Edits to a minibinder against an archaeal nucleotidyl transferase domain

The target is a polymerase nucleotidyl transferase domain-containing protein from unclassified Thermoplasmatales.

Target sequence: MDIFLENDLKRLRYLKNYEKVAESVKAICLKHDSKARVILFGSVLRGNWTGDSDIDLLVILQAPAAKDRITVDVWRKIEAPVEIHFSSEEMFKNWYMKFLDVYSEI

Starting binder: QSVTVTLKLDGDIAYVTLKNSKGEEVKLKREIEEEESDGVILYELDGDSDNPDYKIYLMVPLDDDEYGLMIEHKGKKYRFKDKDVKIKQ

Computed backbone of the complex, before any changes:
């Protein structure tokens, strides 16, 4: 029994519309940190995604205390299969920029 | 067409029912564990059950009655809009 079969079928529509999903996530982030940055990366950007893929988003916060409120809002409002990674500006510059090969700022 | 989730909270125990549009159900009994961070309580509905592949998380802001529910099952994370979640006492 696959209780989530219908949810998994909806994932495909979201994966095809990953840019719109990323924009919705950014709107949530800006509500809680007006200087938040959102970086899309991973398989949806490279075009090699499958039905099991996630929409990978790096969320760069100036106010780290906003993390949990953003998470609550994402859980309530975003059905799409997003995977959110929170980062500071320093962590982005020192780690992510060195290891991400293809990414796009939303 | 999304799965609906009913949570019944009874002390330290949560009873969770997942139901899809085809009438299939999964019923879970979980111990409630909590952790507070930055004005939000995270409830992990974890513990022994017949369906250990389901991991259930509820986030509740301290100053708000809005909550977020997330279920992880077989490596996939599922989120639910407010209309698909009911919490009972």
């Amino acid at each position: 029994m696959d209780i989530f079969l219908e949810n998994d079928l909806k994932r495909l529509r979201y994966l095809k519309n990953y840019e719109k999903v990323a924009e919705s996530v950014k709107a949530i982030c800006l509500k809680h940190d007006s200087k938040a940055r959102v970086i899309l990366f991973g398989s949806v950007l490279r075009g090699n995604w499958t039905g099991d893929s996630d929409i990978d988003l790096l969320v760069i916060l100036q106010a780290p205390a906003a993390k949990d409120r953003i998470t609550v809002d994402v859980w309530r409002k975003i059905e799409a299969p997003v995977e959110i990674h929170f980062s500071s500006e320093e962590m982005f510059k020192n780690w992510y920029m060195k290891f991400l090969d293809v990414y796009s700022e939303i | 067409q999304s799965v609906t989730v009913t949570l019944k909270l009874d002390g330290d125990i949560a009873y969770v029912t997942l139901k899809n549009s085809k009438g299939e159900e999964v019923k879970l009994k979980r111990e409630i564990e909590e952790e507070e961070s930055d004005g939000v309580i995270l409830y992990e509905l974890d513990g022994d059950s017949d369906n250990p592949d389901y991991k259930i998380y509820l986030m509740v802001p301290l100053d708000d009655d809005e909550y977020g529910l997330m279920i992880e099952h077989k490596g996939k994370k599922y989120r639910f809009k407010d209309k698909d979640v009911k919490i009972k006492q």

Every structure and binding outcome here is computed rather than measured.

1. The first round combines L18K, E66D and D82E. Binder L18 grazes target I3 and F4, while E66 and D82 form salt bridges with target R76. The variant's predicted association is strongly disfavored relative to the starting design, which remains the baseline. No reliable pose emerges. A new charge near hydrophobic residues or the altered reach of either acid could be responsible.

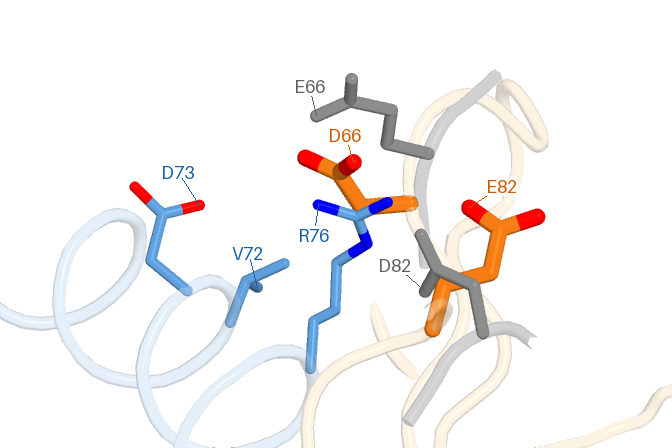
E66D and D82E, laid onto the earlier pose near target V72, D73 and R76, with old side chains gray, new ones orange and target residues blue. Here and below, any dashes link polar atoms that lie close in one sampled model; the text counts only contacts that most of the models share.

2. Y78R replaces a strand 7 tyrosine that lies against target F4, N7 and D8 and hydrogen-bonds to D8. There is reason to expect that the edit makes binding much weaker. The complex cannot be modelled with confidence. Arginine could in principle pair with D8, but probably cannot replace the ring's fit against F4.

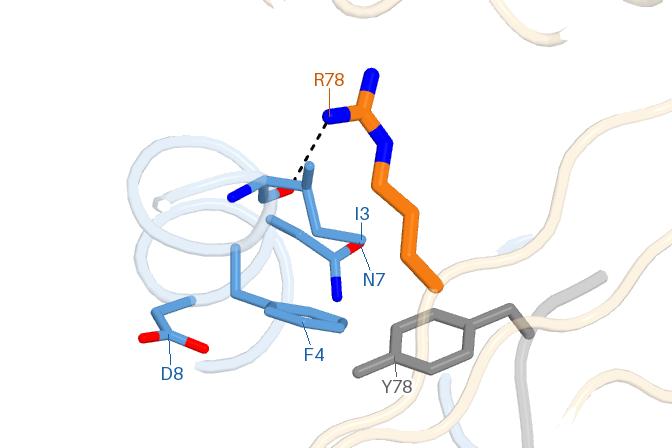
Y78R beside target I3, F4, N7 and D8.

3. Y57K changes a strand 5 residue resting against target W75. With it in place, predicted binding stays level, and the baseline stands. Lysine still contacts W75, suggesting that its long carbon chain can stand in for the ring here.

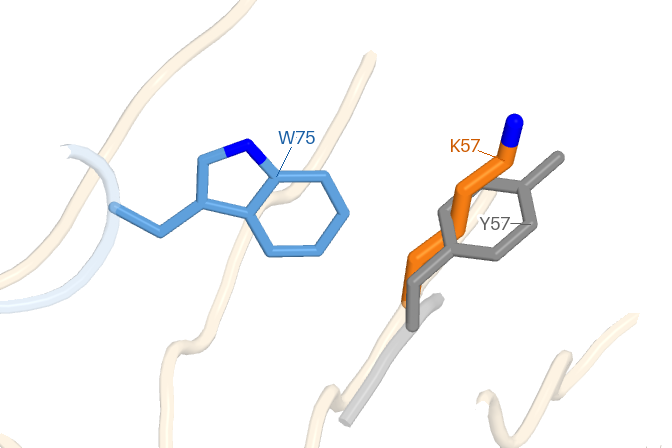
Y57K beside target W75.

4. Q1S shortens the binder's first residue, which only brushes target E6. The variant shows better predicted binding and becomes the baseline. S1 lies loosely near target K10 and E79. Binder S2 now rests against E6 but loses its hydrogen bond to E79, and binder V3 loses a backbone hydrogen bond to N7. These mixed changes do not clearly explain the gain.

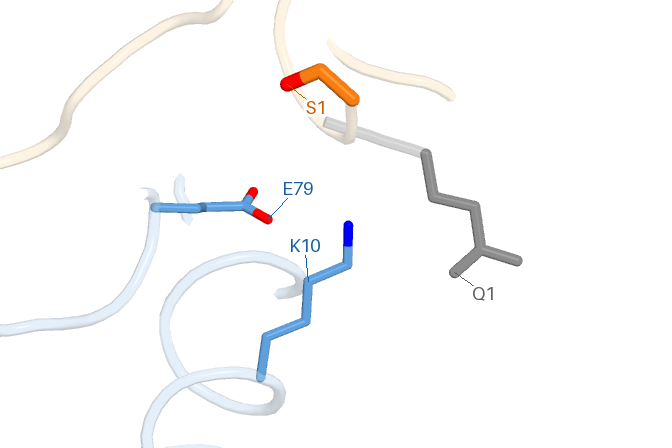
Q1S near target K10 and E79, with the old binder laid onto the new pose.

5. N20W replaces a strand 2 asparagine that touches target I3 and hydrogen-bonds to its backbone. Predicted binding is far down against the baseline. Tryptophan reaches both I3 and F4, but the hydrogen bond disappears and binder V3 loses contact with those same residues. The large ring seems to displace a useful neighbor.

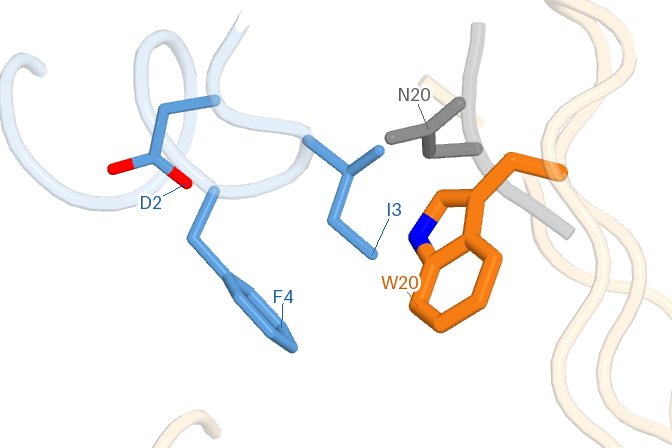
N20W beside target D2, I3 and F4.

6. E66R, L69I and M70V all fall in strand 6, where E66 pairs with target R76, L69 skims target W75 and M70 presses against it. For this binder, predicted association is strongly disfavored relative to the baseline. R66 puts a positive charge beside R76, V70 hardly reaches W75, and I69 has no lasting contact. Both repulsion and poorer cover of W75 are plausible causes.

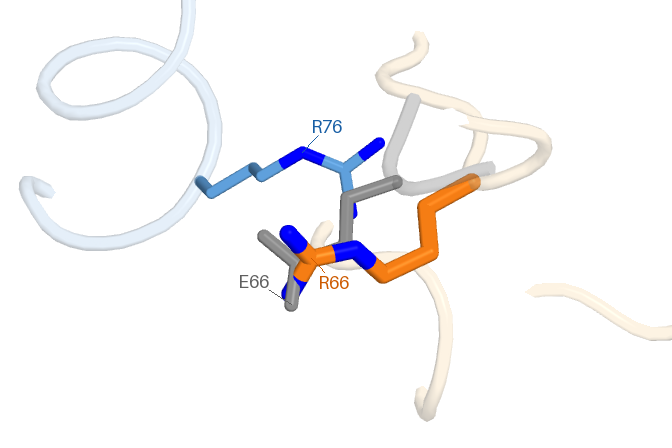
E66R near target R76, with the old binder laid onto the new pose.

7. This round tries S21E, P61L and L69I. Binder S21 hydrogen-bonds to target E6, P61 sits against target R69 and V72, and L69 grazes W75. The edits are expected to make binding much weaker. E21 brings like charge toward E6, while L61 leaves R69 for V72, W75 and R76, and I69 remains marginal. Repulsion or the rearranged packing may explain the loss.

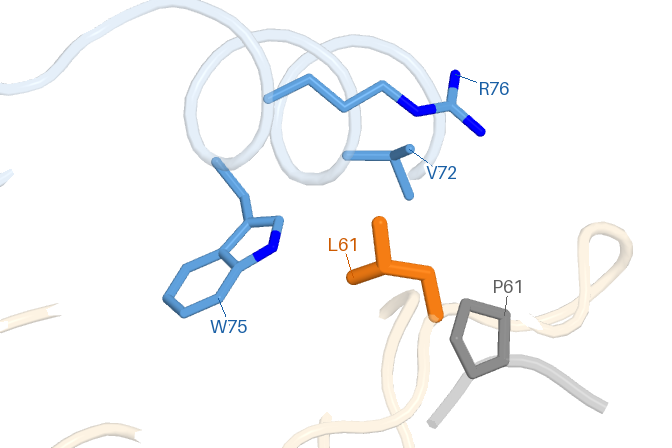
P61L near target V72, W75 and R76, with the old binder laid onto the new pose.

8. L58D, K76I and K81E come together. Binder K76 forms salt bridges with target D8 and D52, L58 brushes target W75, and K81 brushes target R76 and K77. With these edits in place, predicted binding falls sharply. I76 touches target R11 and D52 but cannot form salt bridges, D58 has no persistent contact, and E81 stays peripheral. The lost charge pairing is one likely cost, and an acid in place of a strand leucine may be another.

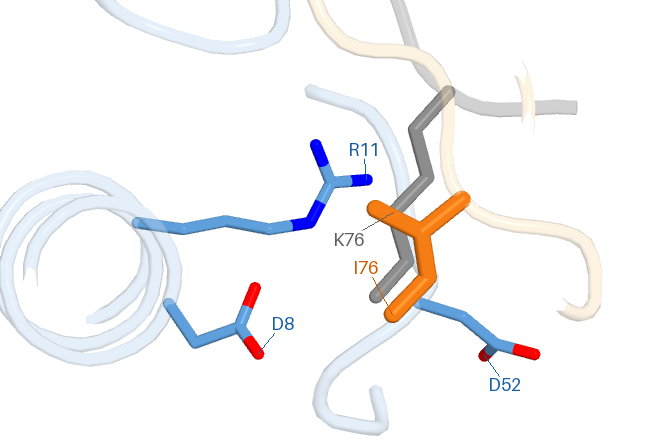
K76I beside target D8, R11 and D52.

9. L42H alters a strand 4 residue with no consistent target contact. The variant shows essentially unchanged predicted binding and is not kept. Histidine hydrogen-bonds to target D68, and binder S2 gains a hydrogen bond to E6. Such bonds may do little more than replace bonds to water.

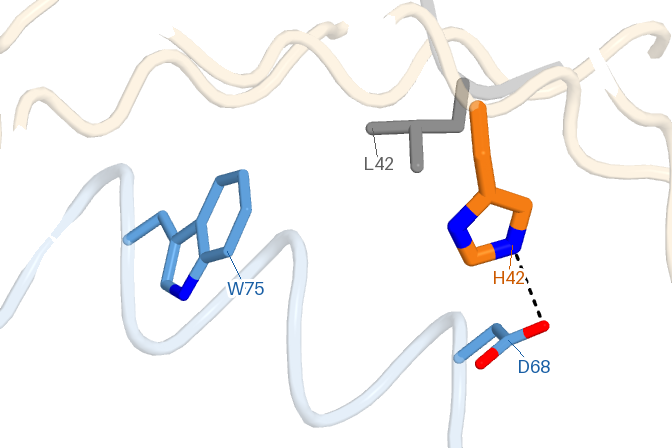
L42H near target D68 and W75.

10. The edits are S37G, L58E and M59V. Binder S37 and L58 lightly touch target D68 and W75 respectively, while M59 lies across T71, V72 and W75 on the target helix. Predicted binding is far below the baseline. G37 and V59 make no stable contact, and E58 only skims W75. Valine is probably too short to replace methionine, though its effect is not isolated.

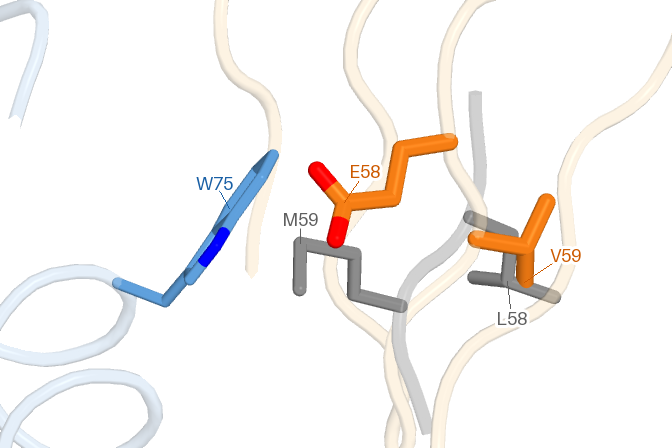
M59V and L58E near target W75, with the old binder laid onto the new pose.

11. This round combines S2D, P61D and K76R. Binder S2 rests against target E6, P61 against R69 and V72, and K76 pairs with D8 and D52. For this binder, predicted association is favored over the baseline, and all three edits are carried forward. D2 adds a backbone hydrogen bond to target N7, and D61 forms a salt bridge with target R69. Binder R76 keeps the bridges to D8 and D52 despite the like charge of nearby target R11. The new pairing with R69 is an appealing explanation, but no edit can be credited alone.

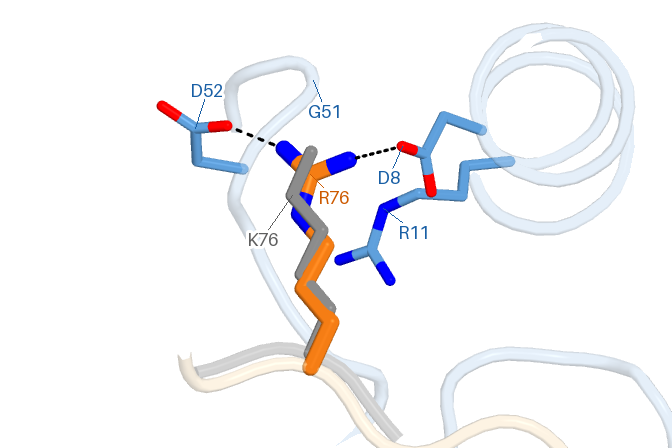
K76R beside target D8, R11, G51 and D52.

12. D82E, now on its own, lengthens the loop aspartate that pairs with target R76. There is reason to expect much weaker binding. E82 makes no lasting contact, and binder D38 and V40 lose their hold on target R69. The charge is unchanged, so this salt bridge appears to depend on side-chain length.

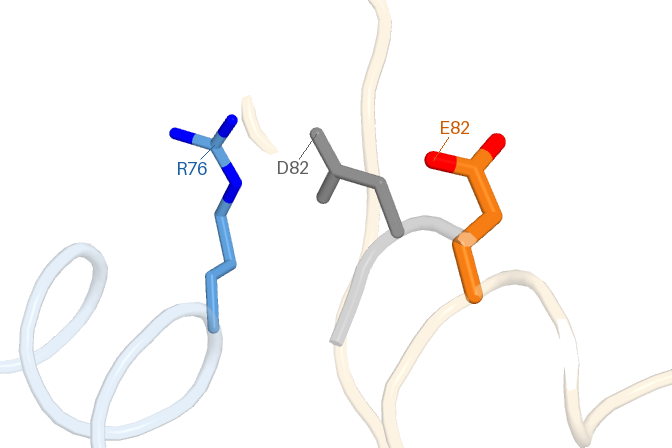
D82E near target R76.

13. L18R, K77Q and D84E are tried together. Binder L18 grazes target I3 and F4, K77 forms a salt bridge with target E83, and D84 sits near the like-charged target E79. With these edits in place, predicted binding drops steeply, and no trustworthy pose is found. Glutamine cannot keep the salt bridge, and position 18 again takes a charge, as in round 1, but neither effect is isolated.

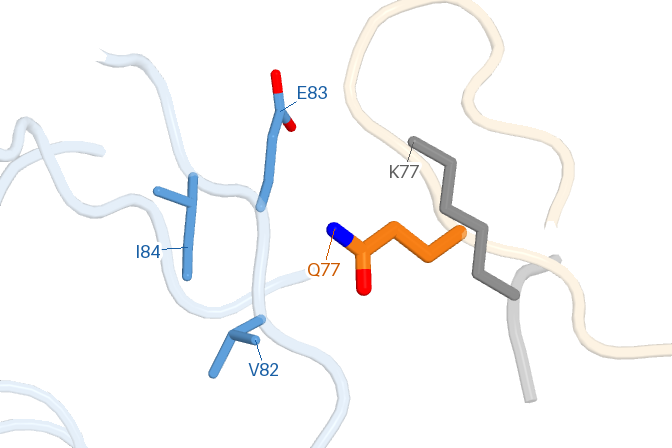
K77Q near target V82, E83 and I84.

14. The edits are E25D, D61L and D63Q. Binder E25 brushes target M1 and I3, while D61 and D63 both pair with target R69. The variant shows far poorer predicted binding. Its placement on the target is uncertain, but removing both acidic partners of R69 is a likely cause.

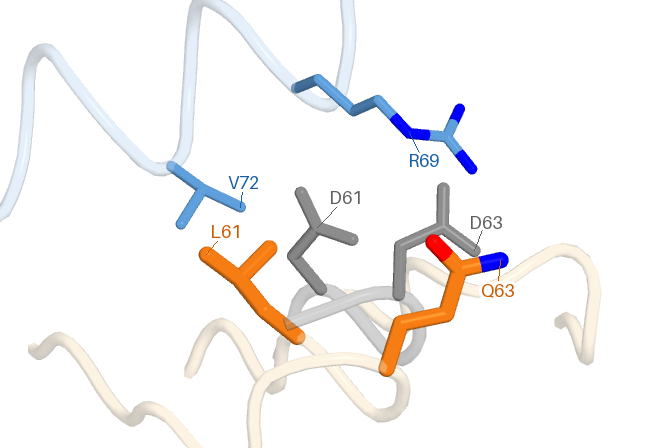
D61L and D63Q, laid onto the earlier pose near target R69 and V72.

15. E66Y replaces the glutamate that lies along target R76 and forms a salt bridge with it. Predicted binding is far down against the baseline. Tyrosine keeps the contact but loses the bridge, and binder contacts with target D68 and R69 also slip. Touching R76 is apparently not enough without a complementary charge.

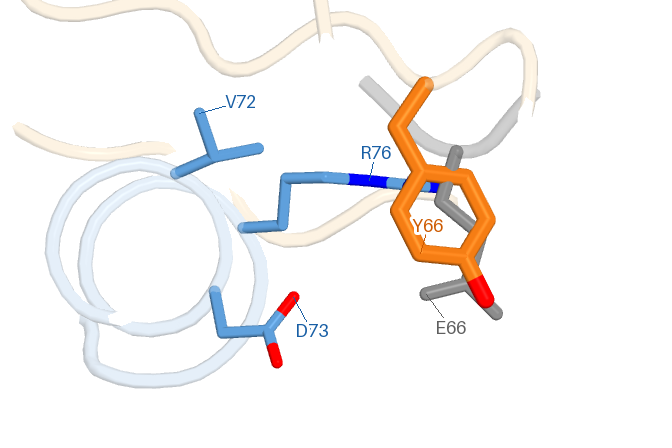
E66Y near target V72, D73 and R76.

16. E66Y returns with H73Y and Y78R. Binder E66 pairs with target R76, H73 and Y78 both meet target F4, and Y78 hydrogen-bonds to D8. The predicted association is strongly disfavored relative to the baseline. The pose shifts: Y73 and R78 still touch F4, but R78 hydrogen-bonds to the I3 backbone instead of D8, and Y66 forms no salt bridge. E66Y and Y78R each fare badly alone, so little can be inferred about H73Y.

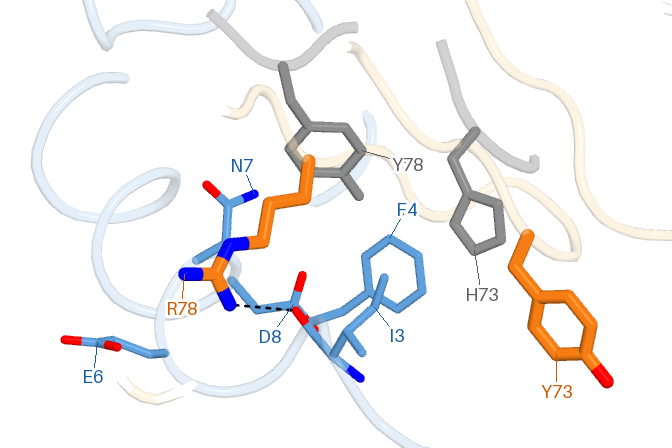
Y78R and H73Y near target I3, F4, E6, N7 and D8.

17. This round makes E25M, H73F and K81Y. Binder E25 skims target M1 and I3, H73 meets F4, and K81 lies against target E79. The edits are expected to weaken binding greatly. M25 stays marginal and F73 keeps the F4 contact, but Y81 moves to target V72, W75 and R76. Binder S1 loses its backbone hydrogen bond to E79. Loosening around E79 may contribute.

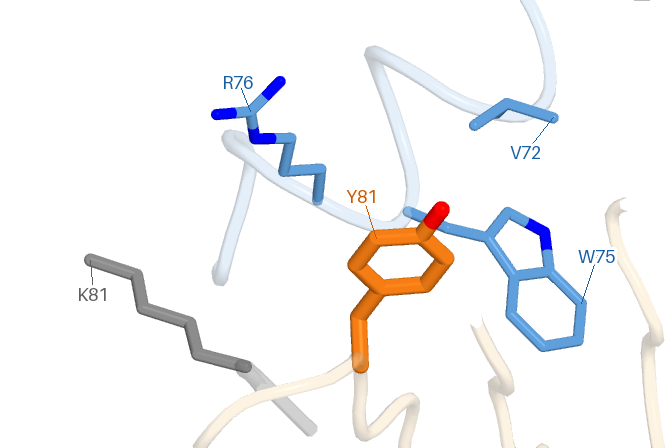
K81Y near target V72, W75 and R76, with the old binder laid onto the new pose.

18. K81L changes only that loop lysine beside target E79. With it in place, predicted binding falls sharply. Leucine touches target K77 and E79, yet the S1 hydrogen bond to E79 is again lost, and binder D2 now lies near that acid. Lysine may help by offsetting the local negative charge, which would also fit the losses with glutamate and tyrosine here.

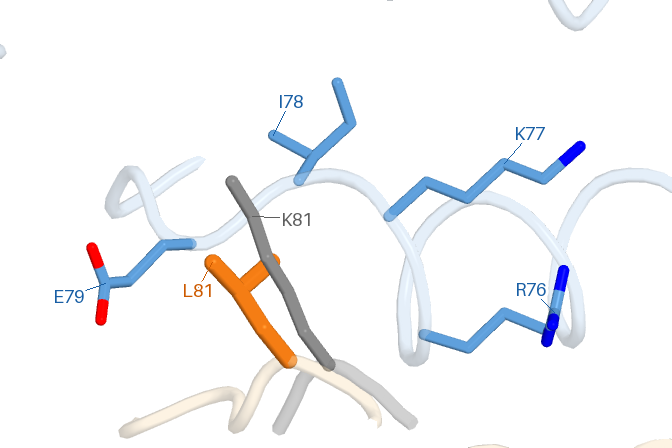
K81L near target R76, K77, I78 and E79.

19. N20L, G68Y and L69F are combined. Binder N20 hydrogen-bonds to the target I3 backbone, G68 lies just within reach of target V72, W75 and R76, and L69 grazes W75. The variant shows far poorer predicted binding and yields no dependable pose. Leucine, like tryptophan earlier, cannot keep asparagine's hydrogen bond, and the added rings may crowd the target helix.

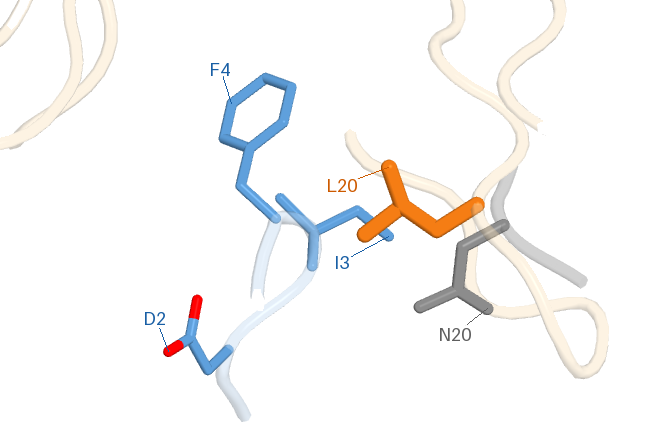
N20L, laid onto the earlier pose near target D2, I3 and F4.

The best design is that of round 11, carrying Q1S, S2D, P61D and K76R. Its interface is modelled confidently, and it is predicted to bind far better than the start.

Final binder: SDVTVTLKLDGDIAYVTLKNSKGEEVKLKREIEEEESDGVILYELDGDSDNPDYKIYLMVDLDDDEYGLMIEHKGRKYRFKDKDVKIKQ

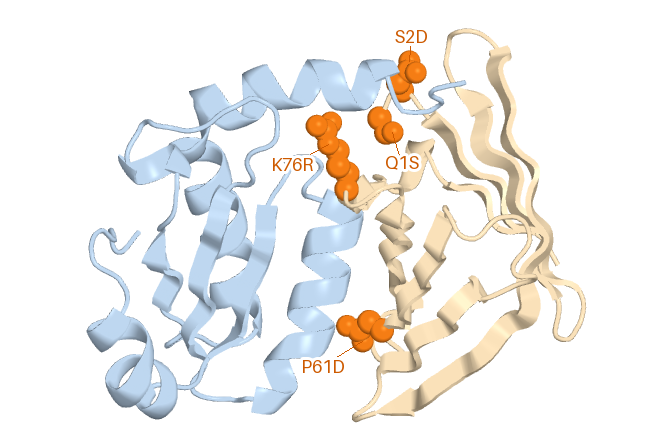
The final complex, with the target pale blue, the binder pale orange and side chains that differ from the start as orange spheres.

The predictions favor a binder that covers two hydrophobic patches and matches the charges around them. At target I3 and F4, binder V3, I71, H73, Y78 and F80 supply packing, with tyrosine preferred to arginine at 78 and a small hydrogen-bonding asparagine at 20. At target V72 and W75, the long M59 spans the helix and M70 adds cover for W75, while position 57 accepts either tyrosine or lysine.

Around these patches, the predictions favor acids facing the target's arginines: D61 and D63 for R69, and E66 and D82 for R76. They favor bases facing its acids: binder R76 for D8 and D52, K77 for E83, and K81 near E79. Serine is preferred to glutamine at the binder's first position. The changes to avoid are removing these charges, lengthening D82, putting bulk at position 20 and, less certainly, shortening the methionines or placing charges at positions 18 and 58.